Side-chain changes in a minibinder against a tetratricopeptide repeat protein

The starting design is a 90-residue minibinder that lays its second and third helices against a largely helical surface of its target, a tetratricopeptide repeat protein, or possibly one domain of it. All structures and outcomes here come from computation rather than measurement.

Target sequence: MYQESLKISKELGDRSGIVRTLWQMGQIFQEKGNYKEALRCYHNASAIFYELDLPYKDLAGRLIAALKEEIGDALFDKYYEEVTADE

Starting design: MKKKKKVSKKELKKKIKEIRKLLSRAGEEFEEIKKGNPALMESLLRDLRKIVKIFREIEGVESEEVKEVEKQLDKLLMKFARHLLRAFAQ

Computed backbone of the complex, before any changes:
Amino acid sequence: MYQESLKISKELGDRSGIVRTLWQMGQIFQEKGNYKEALRCYHNASAIFYELDLPYKDLAGRLIAALKEEIGDALFDKYYEEVTADE
Amino acid sequence: MKKKKKVSKKELKKKIKEIRKLLSRAGEEFEEIKKGNPALMESLLRDLRKIVKIFREIEGVESEEVKEVEKQLDKLLMKFARHLLRAFAQ
């Protein structure tokens, strides 16, 4: 039981770290101008936060909204359709 | 797309040299992360941010070296992002 509990805790911590890193990768892509890949990172990070009921929902929404504002509705909607179609 | 700034040939060479050094270090950090050393994730992110910042200063210059380092940078960014997505799905 103790070893199983430790394994589960490690896996949750690893997943949280992976999600945060993925989110930061989205910011790096956005800075470079790779907007489709930035949205892909943010979208997948948000879906994972929701799936795991993690407390970063508001931050994810703000980053996605900021990306939409930067590239405009038309390009954002195009990339959103492309990213979600890959799911 | 922001307009590029003018960059002298001397400064271009200096910036490309720095990008290559950082790409080499970032590649090594990524290989260690893949081997199960996640402690290097923050260092890799820091290096990638620095590479992108320097690249933004030269991205509009018509140069085969600029194209080459952009290709290497894009490849590393894509590989790392894919790795993160696969690692989570496991």
């Amino acid at each position: 039981m103790y070893q199983e509990s430790l394994k589960i805790s490690k896996e949750l911590g690893d997943r949280s770290g992976i999600v945060r890193t993925l989110w930061q990768m989205g910011q790096i892509f956005q800075e470079k101008g790779n907007y489709k890949e930035a949205l892909r990172c943010y979208h997948n990070a948000s879906a994972i936060f929701y799936e795991l009921d993690l407390p970063y929902k508001d931050l994810a929404g703000r980053l996605i909204a900021a990306l939409k504002e930067e590239i405009g509705d038309a390009l954002f909607d195009k990339y959103y359709e492309e990213v979600t179609a890959d799911e | 797309m922001k307009k590029k700034k003018k960059v002298s040939k001397k400064e271009l060479k200096k910036k490309i040299k720095e990008i290559r050094k950082l790409l080499s270090r970032a590649g090594e950090e990524f290989e260690e992360i893949k081997k199960g050393n996640p402690a290097l994730m923050e260092s890799l992110l820091r290096d990638l941010r620095k590479i992108v910042k320097i690249f933004r200063e030269i991205e509009g210059v018509e140069s085969e070296e600029v194209k080459e380092v952009e290709k290497q940078l894009d490849k590393l960014l894509m590989k790392f992002a894919r790795h993160l997505l696969r690692a989570f799905a496991q």

In the middle of the interface, binder Leu45, Leu77, Phe80 and Ala81 cover a patch around target Met25 and Phe29. To one side, binder Met41, Leu84, Leu85 and Phe88 meet a surface that includes target Ile18, Thr21, Leu22 and Ile48. To the other, binder Val52, Phe55, Glu70, Leu73 and Asp74 gather around target Lys32. Each variant is compared with its parent, the best design up to that point.

The first variant combines R56M and L77F. In the parent, Arg56 grazes target Glu31, while Leu77 rests on target Met25 and Phe29. The variant is likely a much poorer binder than the parent. It cannot be placed reliably on the target, so its contacts are unknown. A rigid aromatic ring may fit badly in the leucine's space, although the two changes cannot be separated.

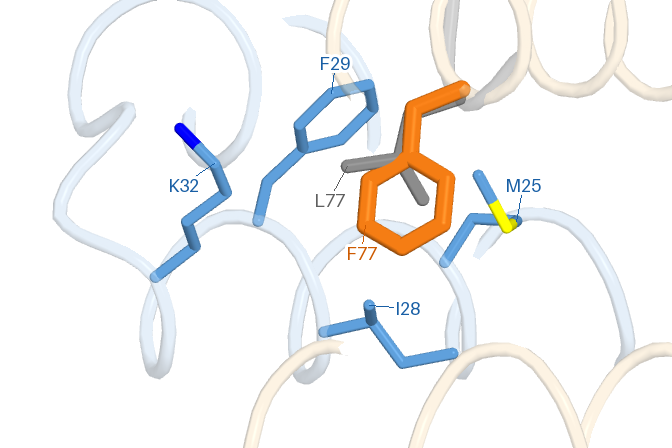
L77F is overlaid on the parent's pose beside target Met25, Ile28, Phe29 and Lys32, with the old side chain gray, the new one orange and target residues blue. Each close-up shows one of several predicted models, with close polar atoms joined by dashes; only those that persist from model to model count as bonds in the text.

K4G alters a loop residue with no lasting target contact, and D74S replaces an aspartate that forms a salt bridge with target Lys32 and a hydrogen bond with target Asn34. Grafting both onto the parent greatly loosens its predicted grip. The binder adopts a different pose, with Ser74 against target Phe29. Serine is short and uncharged, which suggests that the aspartate's polar contacts help to set the binder's position.

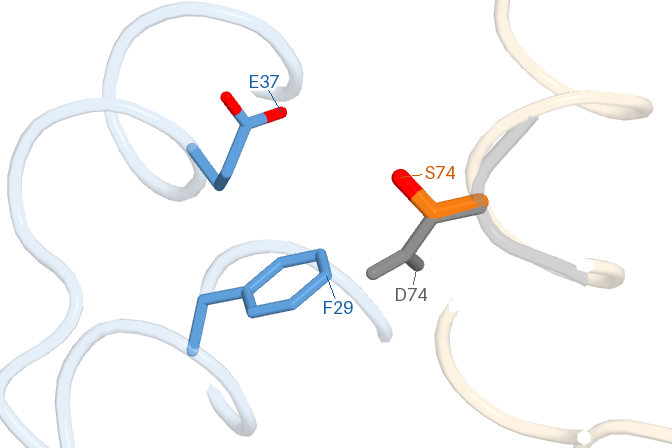
D74S is shown with target Phe29 and Glu37, with the parent overlaid on the variant's pose.

R49M and E70P replace an arginine lying against target Ile28 and a glutamate paired with target Lys32. With these changes, the predicted affinity falls sharply, and no dependable binding arrangement emerges. Proline removes the negative charge and lacks the backbone hydrogen that a helix uses for bonding, so it is a plausible cause, though the loss of Arg49 may also matter.

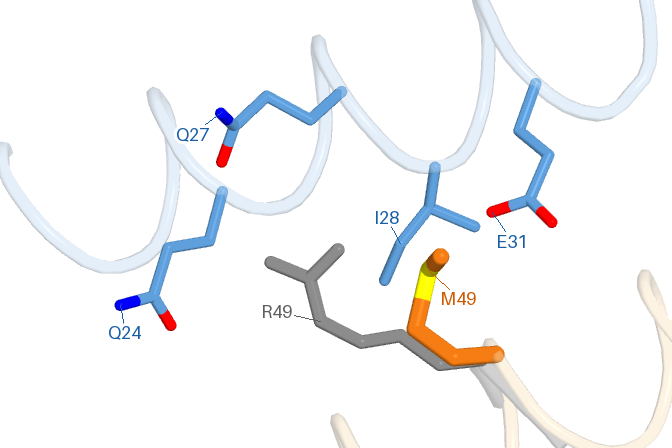
R49M is overlaid on the parent's pose near target Gln24, Gln27, Ile28 and Glu31.

E42M and R56E act at the margin, where binder Glu42 brushes target Gln24 and binder Arg56 brushes target Glu31. The pair seems to diminish the modelled affinity. Met42 finds no regular partner, and Glu56 sits close to the like charge of target Glu31. Binder Leu77 gains contact with target Ile28 and Lys32, but binder Phe55 leaves that lysine and Asp74 loses its hydrogen bond to target Asn34. Repulsion between the glutamates may unsettle this side of the interface.

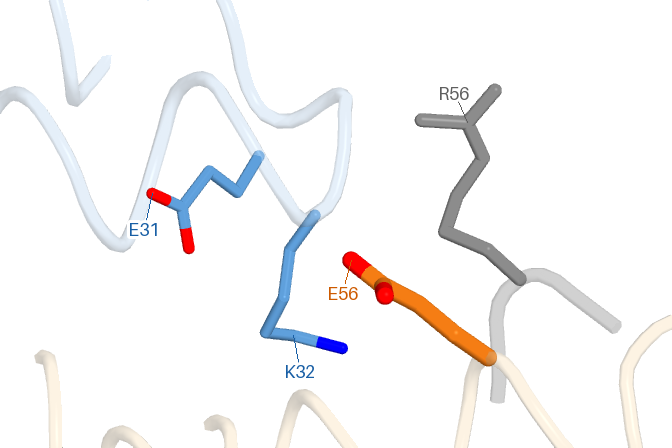
R56E is shown with target Glu31 and Lys32.

V52L enlarges a residue that touches target Glu31 and Lys32, while L77G removes the side chain resting on target Met25 and Phe29. The predicted association deteriorates severely, and the binder's placement becomes uncertain. Glycine probably leaves a hollow in the hydrophobic centre and weakens the helix, while crowding at position 52 remains possible.

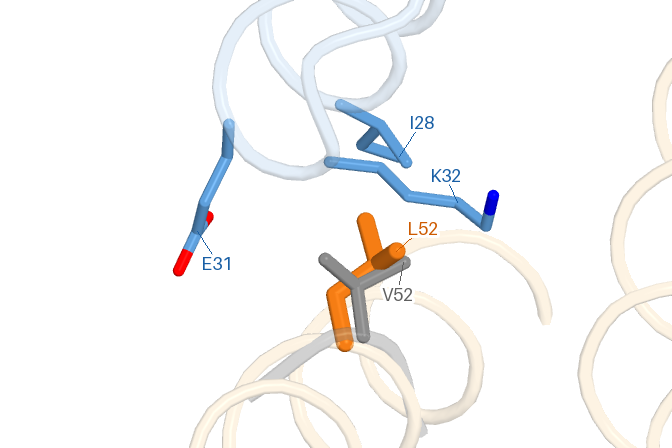
V52L is overlaid on the parent's pose beside target Ile28, Glu31 and Lys32.

L73E and M78R introduce charges where binder Leu73 touches target Lys32 and binder Met78 touches target Phe29 and Glu37. This variant is predicted to be a poorer binder than the parent. Both new residues form salt bridges, Glu73 with target Lys32 and Arg78 with target Glu37. However, the lysine loses its bridges to binder Glu70 and Asp74 and its contact with binder Phe55, and position 78 no longer covers target Phe29. The new charge pairs appear to displace more useful interactions than they supply.

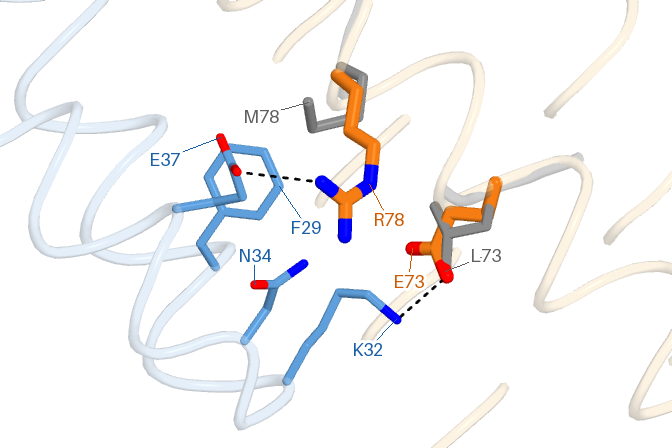
M78R and L73E are shown with target Phe29, Lys32, Asn34 and Glu37.

D74Q changes the aspartate that bonds to target Lys32 and Asn34, and L84M changes a leucine seated among target Ile18, Thr21 and Leu22. Adding them to the parent is expected to weaken its hold considerably. No trustworthy pose is available to explain why. Glutamine, like serine before it, cannot form a salt bridge, which fits a need for negative charge at position 74 without excluding a cost from Met84.

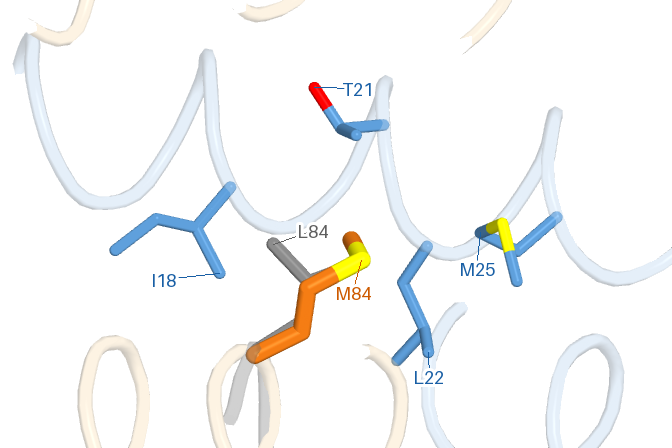
L84M is overlaid on the parent's pose among target Ile18, Thr21, Leu22 and Met25.

R56G removes a side chain that just reaches target Glu31, and L85F enlarges one that meets target Leu22 and Asn44. The computed affinity falls. Gly56 has no consistent contact, while Phe85 keeps the leucine's partners and adds target Arg40 and Cys41. Farther along, target Lys32 gains binder Leu77 but loses binder Phe55, and the bond from binder Asp74 to target Asn34 disappears. The larger ring may shift the binder, or glycine may loosen its second helix.

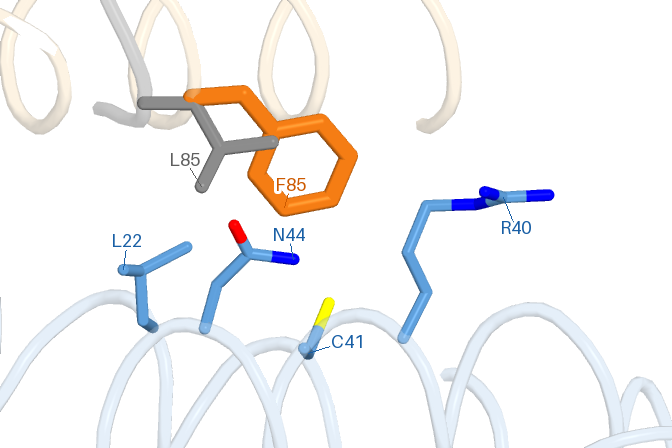
L85F is shown with target Leu22, Arg40, Cys41 and Asn44.

E70A replaces a salt-bridge partner of target Lys32, and L77N replaces the leucine over target Met25 and Phe29. Together they seem to diminish the predicted affinity greatly. The binder sits differently, with Ala70 only skimming target Met25 and Phe29, and Asn77 skimming target Thr21, Leu22 and Met25. Burying a polar amide against hydrophobic residues is costly, and this, along with the missing charge, may disfavor the original pose.

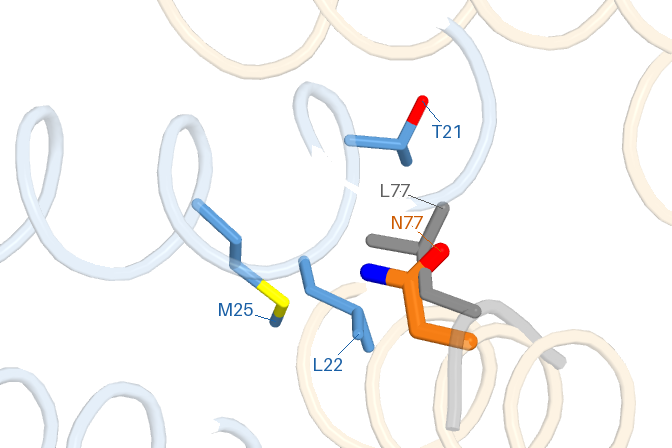
L77N is shown with target Thr21, Leu22 and Met25, with the parent overlaid on the variant's pose.

F80M and L85Y alter a phenylalanine on target Thr21 and Met25 and the leucine on target Leu22 and Asn44. The modelled association seems to deteriorate. Met80 retains only target Met25, whereas Tyr85 keeps the leucine's partners, reaches target Arg40 and hydrogen bonds to target Glu37. Binder Leu48 also gains target Ile28. Yet binder Phe55 again parts from target Lys32, and binder Asp74 loses its bond to target Asn34, so an aromatic residue at 85 may gain local contacts at the expense of distant ones.

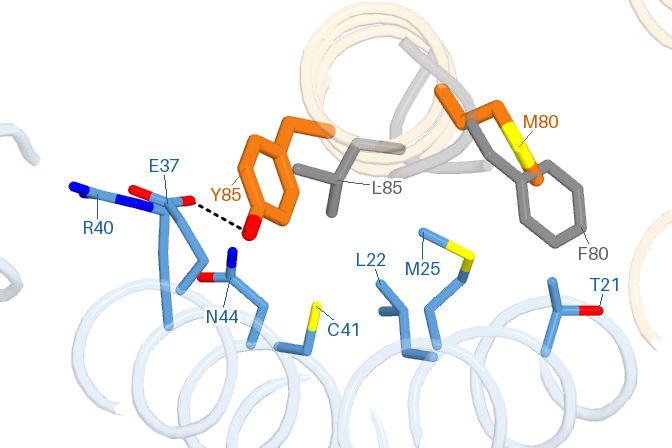
L85Y and F80M are shown with target Thr21, Leu22, Met25, Glu37, Arg40 and Asn44.

E42A and R56K change the two residues that lightly touch target Gln24 and Glu31, respectively. The variant is predicted to bind about as well as the parent, which is retained. Ala42 makes no persistent contact, and Lys56 grazes target Glu31 and Lys32. The glutamate at 42 appears dispensable, and lysine preserves the positive charge at 56.

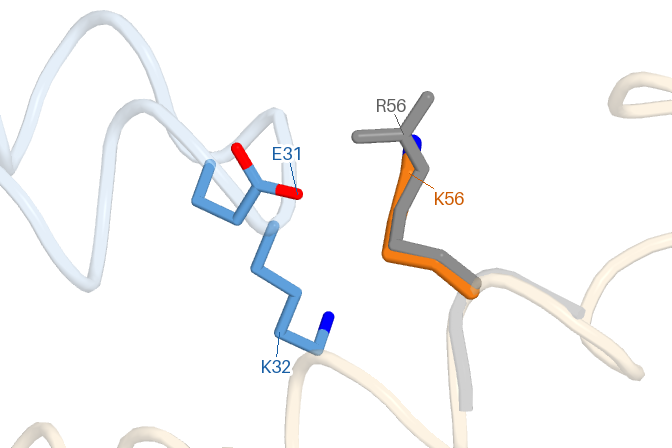
R56K is shown with target Glu31 and Lys32.

F55Q replaces the ring lying against target Lys32, and F80W enlarges the ring on target Thr21 and Met25. Grafting these onto the parent markedly loosens its modelled grip. Gln55 scarcely reaches the lysine, while Trp80 keeps the same partners. Binder Leu77 gains target Ile28 and Lys32, and binder Phe88 gains target Ile18, but the hydrogen bond to target Asn34 is lost. Reduced cover for the lysine or a shift caused by the bulky tryptophan could be responsible.

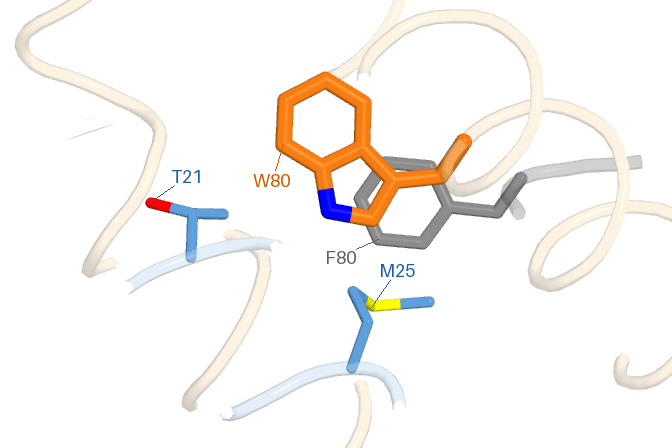
F80W is shown with target Thr21 and Met25.

R49A shortens the side chain on target Ile28, and L85R puts a charge where leucine meets target Leu22 and Asn44. The expected affinity drops steeply, and the complex cannot be modelled with confidence. Alanine may leave target Ile28 uncovered, and arginine may be poorly suited to the hydrophobic target Leu22.

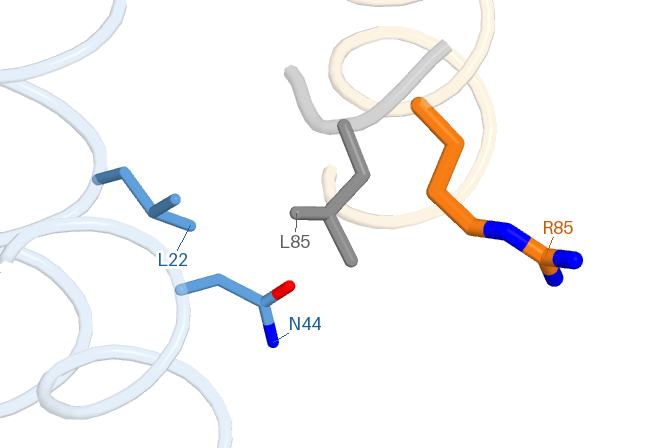
L85R is overlaid on the parent's pose beside target Leu22 and Asn44.

L77M changes the leucine on target Met25 and Phe29, while F88Y adds a hydroxyl to the ring touching target Arg15, Val19, Ile48 and Leu52. This variant is predicted to be a better binder than the parent, and both changes are carried forward. Met77 keeps the leucine's partners and adds target Ile28, which binder Leu48 now also touches. Tyr88 gives up target Val19 but keeps the other contacts and hydrogen bonds to target Arg15 and Glu51. Flexible, hydrophobic methionine may follow the central surface in a way that phenylalanine, glycine and asparagine cannot, while tyrosine seems to suit a hydrophobic site with a charged rim. Either change or both could account for the gain.

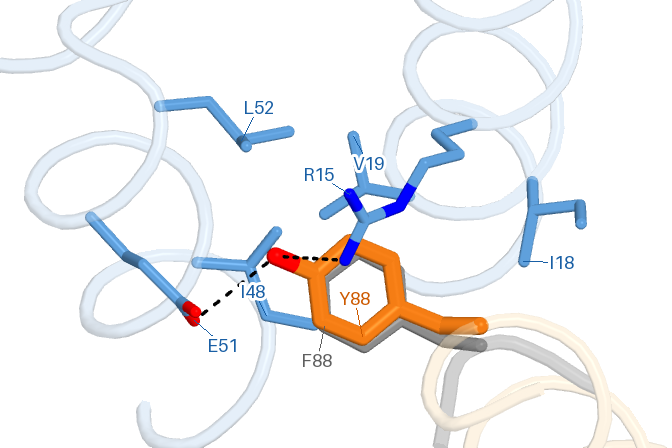
F88Y is shown with target Arg15, Ile18, Val19, Ile48, Glu51 and Leu52.

On this new parent, L73K replaces the leucine beside target Lys32, and L85M replaces the one on target Leu22 and Asn44. The changes are predicted to weaken the binder's hold greatly, and they leave its position unresolved. Lys73 may repel the target lysine or compete for its acidic partners; the contribution of Met85 is unknown.

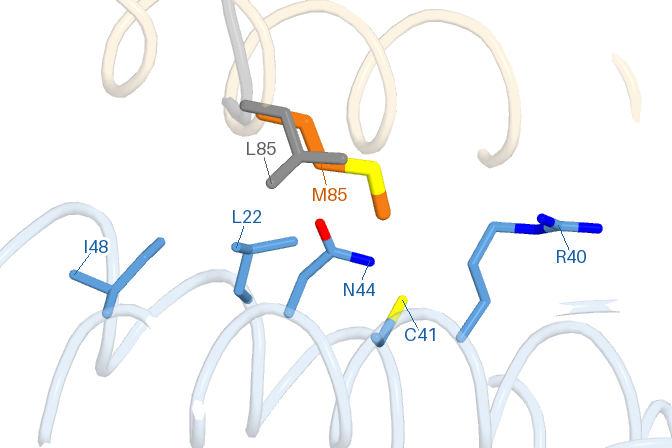
L85M is shown with target Leu22, Arg40, Cys41, Asn44 and Ile48.

V52K changes the valine against target Glu31 and Lys32, and L85Y again replaces the leucine against target Leu22 and Asn44. The computed affinity falls a long way, and no reliable complex is obtained. Although Lys52 could in principle pair with target Glu31, it would also bring length and positive charge near target Lys32. Tyr85, present in an earlier unfavorable variant, may share the responsibility.

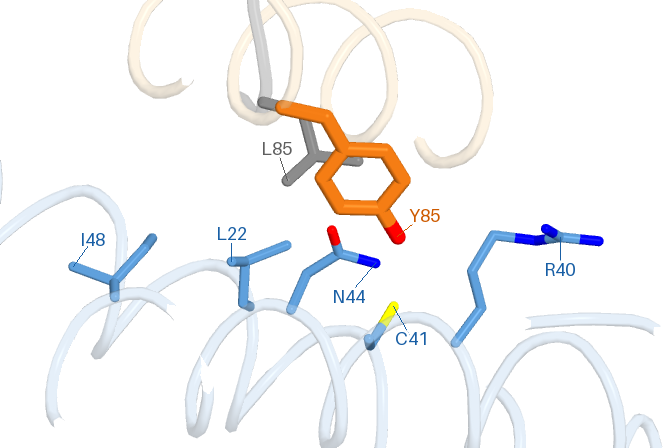
L85Y is shown with target Leu22, Arg40, Cys41, Asn44 and Ile48.

M41Y replaces a methionine on target Thr21, and A87V enlarges an alanine that only just reaches target Ile18. The pair seems to enhance the predicted affinity, and both changes are kept. Tyr41 lies against target Ile18 as well as Thr21, and Val87 makes fuller contact with the same isoleucine. The two binder helices probably bury this hydrophobic side chain more completely, although neither change is tested alone.

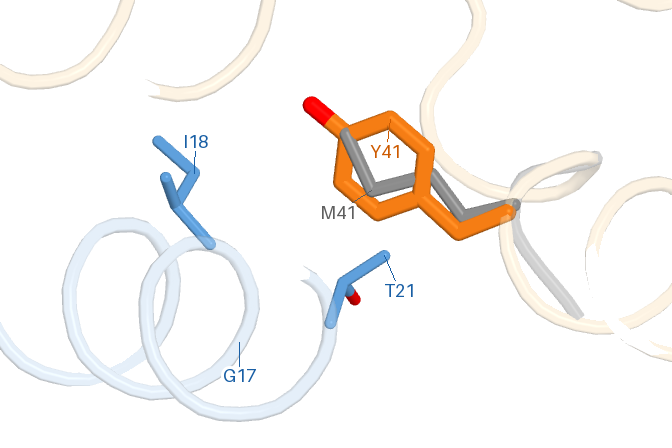
M41Y is shown with target Gly17, Ile18 and Thr21.

The best design overall therefore carries M41Y, L77M, A87V and F88Y. It is predicted to bind better than the starting design, and its interface is modelled with confidence.

Final design: MKKKKKVSKKELKKKIKEIRKLLSRAGEEFEEIKKGNPALYESLLRDLRKIVKIFREIEGVESEEVKEVEKQLDKLMMKFARHLLRVYAQ

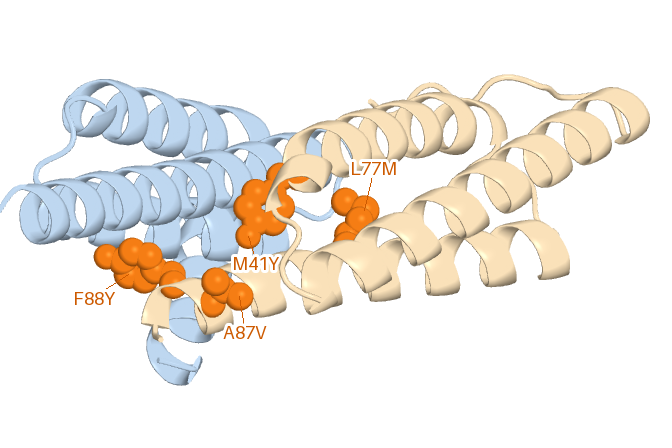
The final complex is shown with the target pale blue, the binder pale orange and the side chains that differ from the start as orange spheres.

Because every variant carries two changes, the preferences of single positions remain inferences. The predictions favor a hydrophobic centre, with binder Leu45, Leu48, Met77, Met78 and Phe80 covering target Met25, Ile28 and Phe29. Position 77 appears to need a flexible, nonpolar side chain of moderate size. Around target Ile18 and Leu22, the favored arrangement keeps leucines at binder positions 84 and 85 and adds bulk through Tyr41 and Val87. At binder position 88, it uses a ring that can also hydrogen bond to target Arg15 and Glu51.

Around target Lys32, the predictions favor acidic residues at binder positions 70 and 74, with nonpolar cover from Val52, Phe55 and Leu73. The binder's margin tolerates alanine at 42 together with lysine at 56. The changes to avoid, judging by the variants that contain them, are new charges at 52, 73, 78 or 85, an acid at 56, larger rings at 80 or 85, and glycine or proline within the binding helices. Extra contacts are favored here only in variants that also preserve the existing interactions with target Lys32 and Asn34.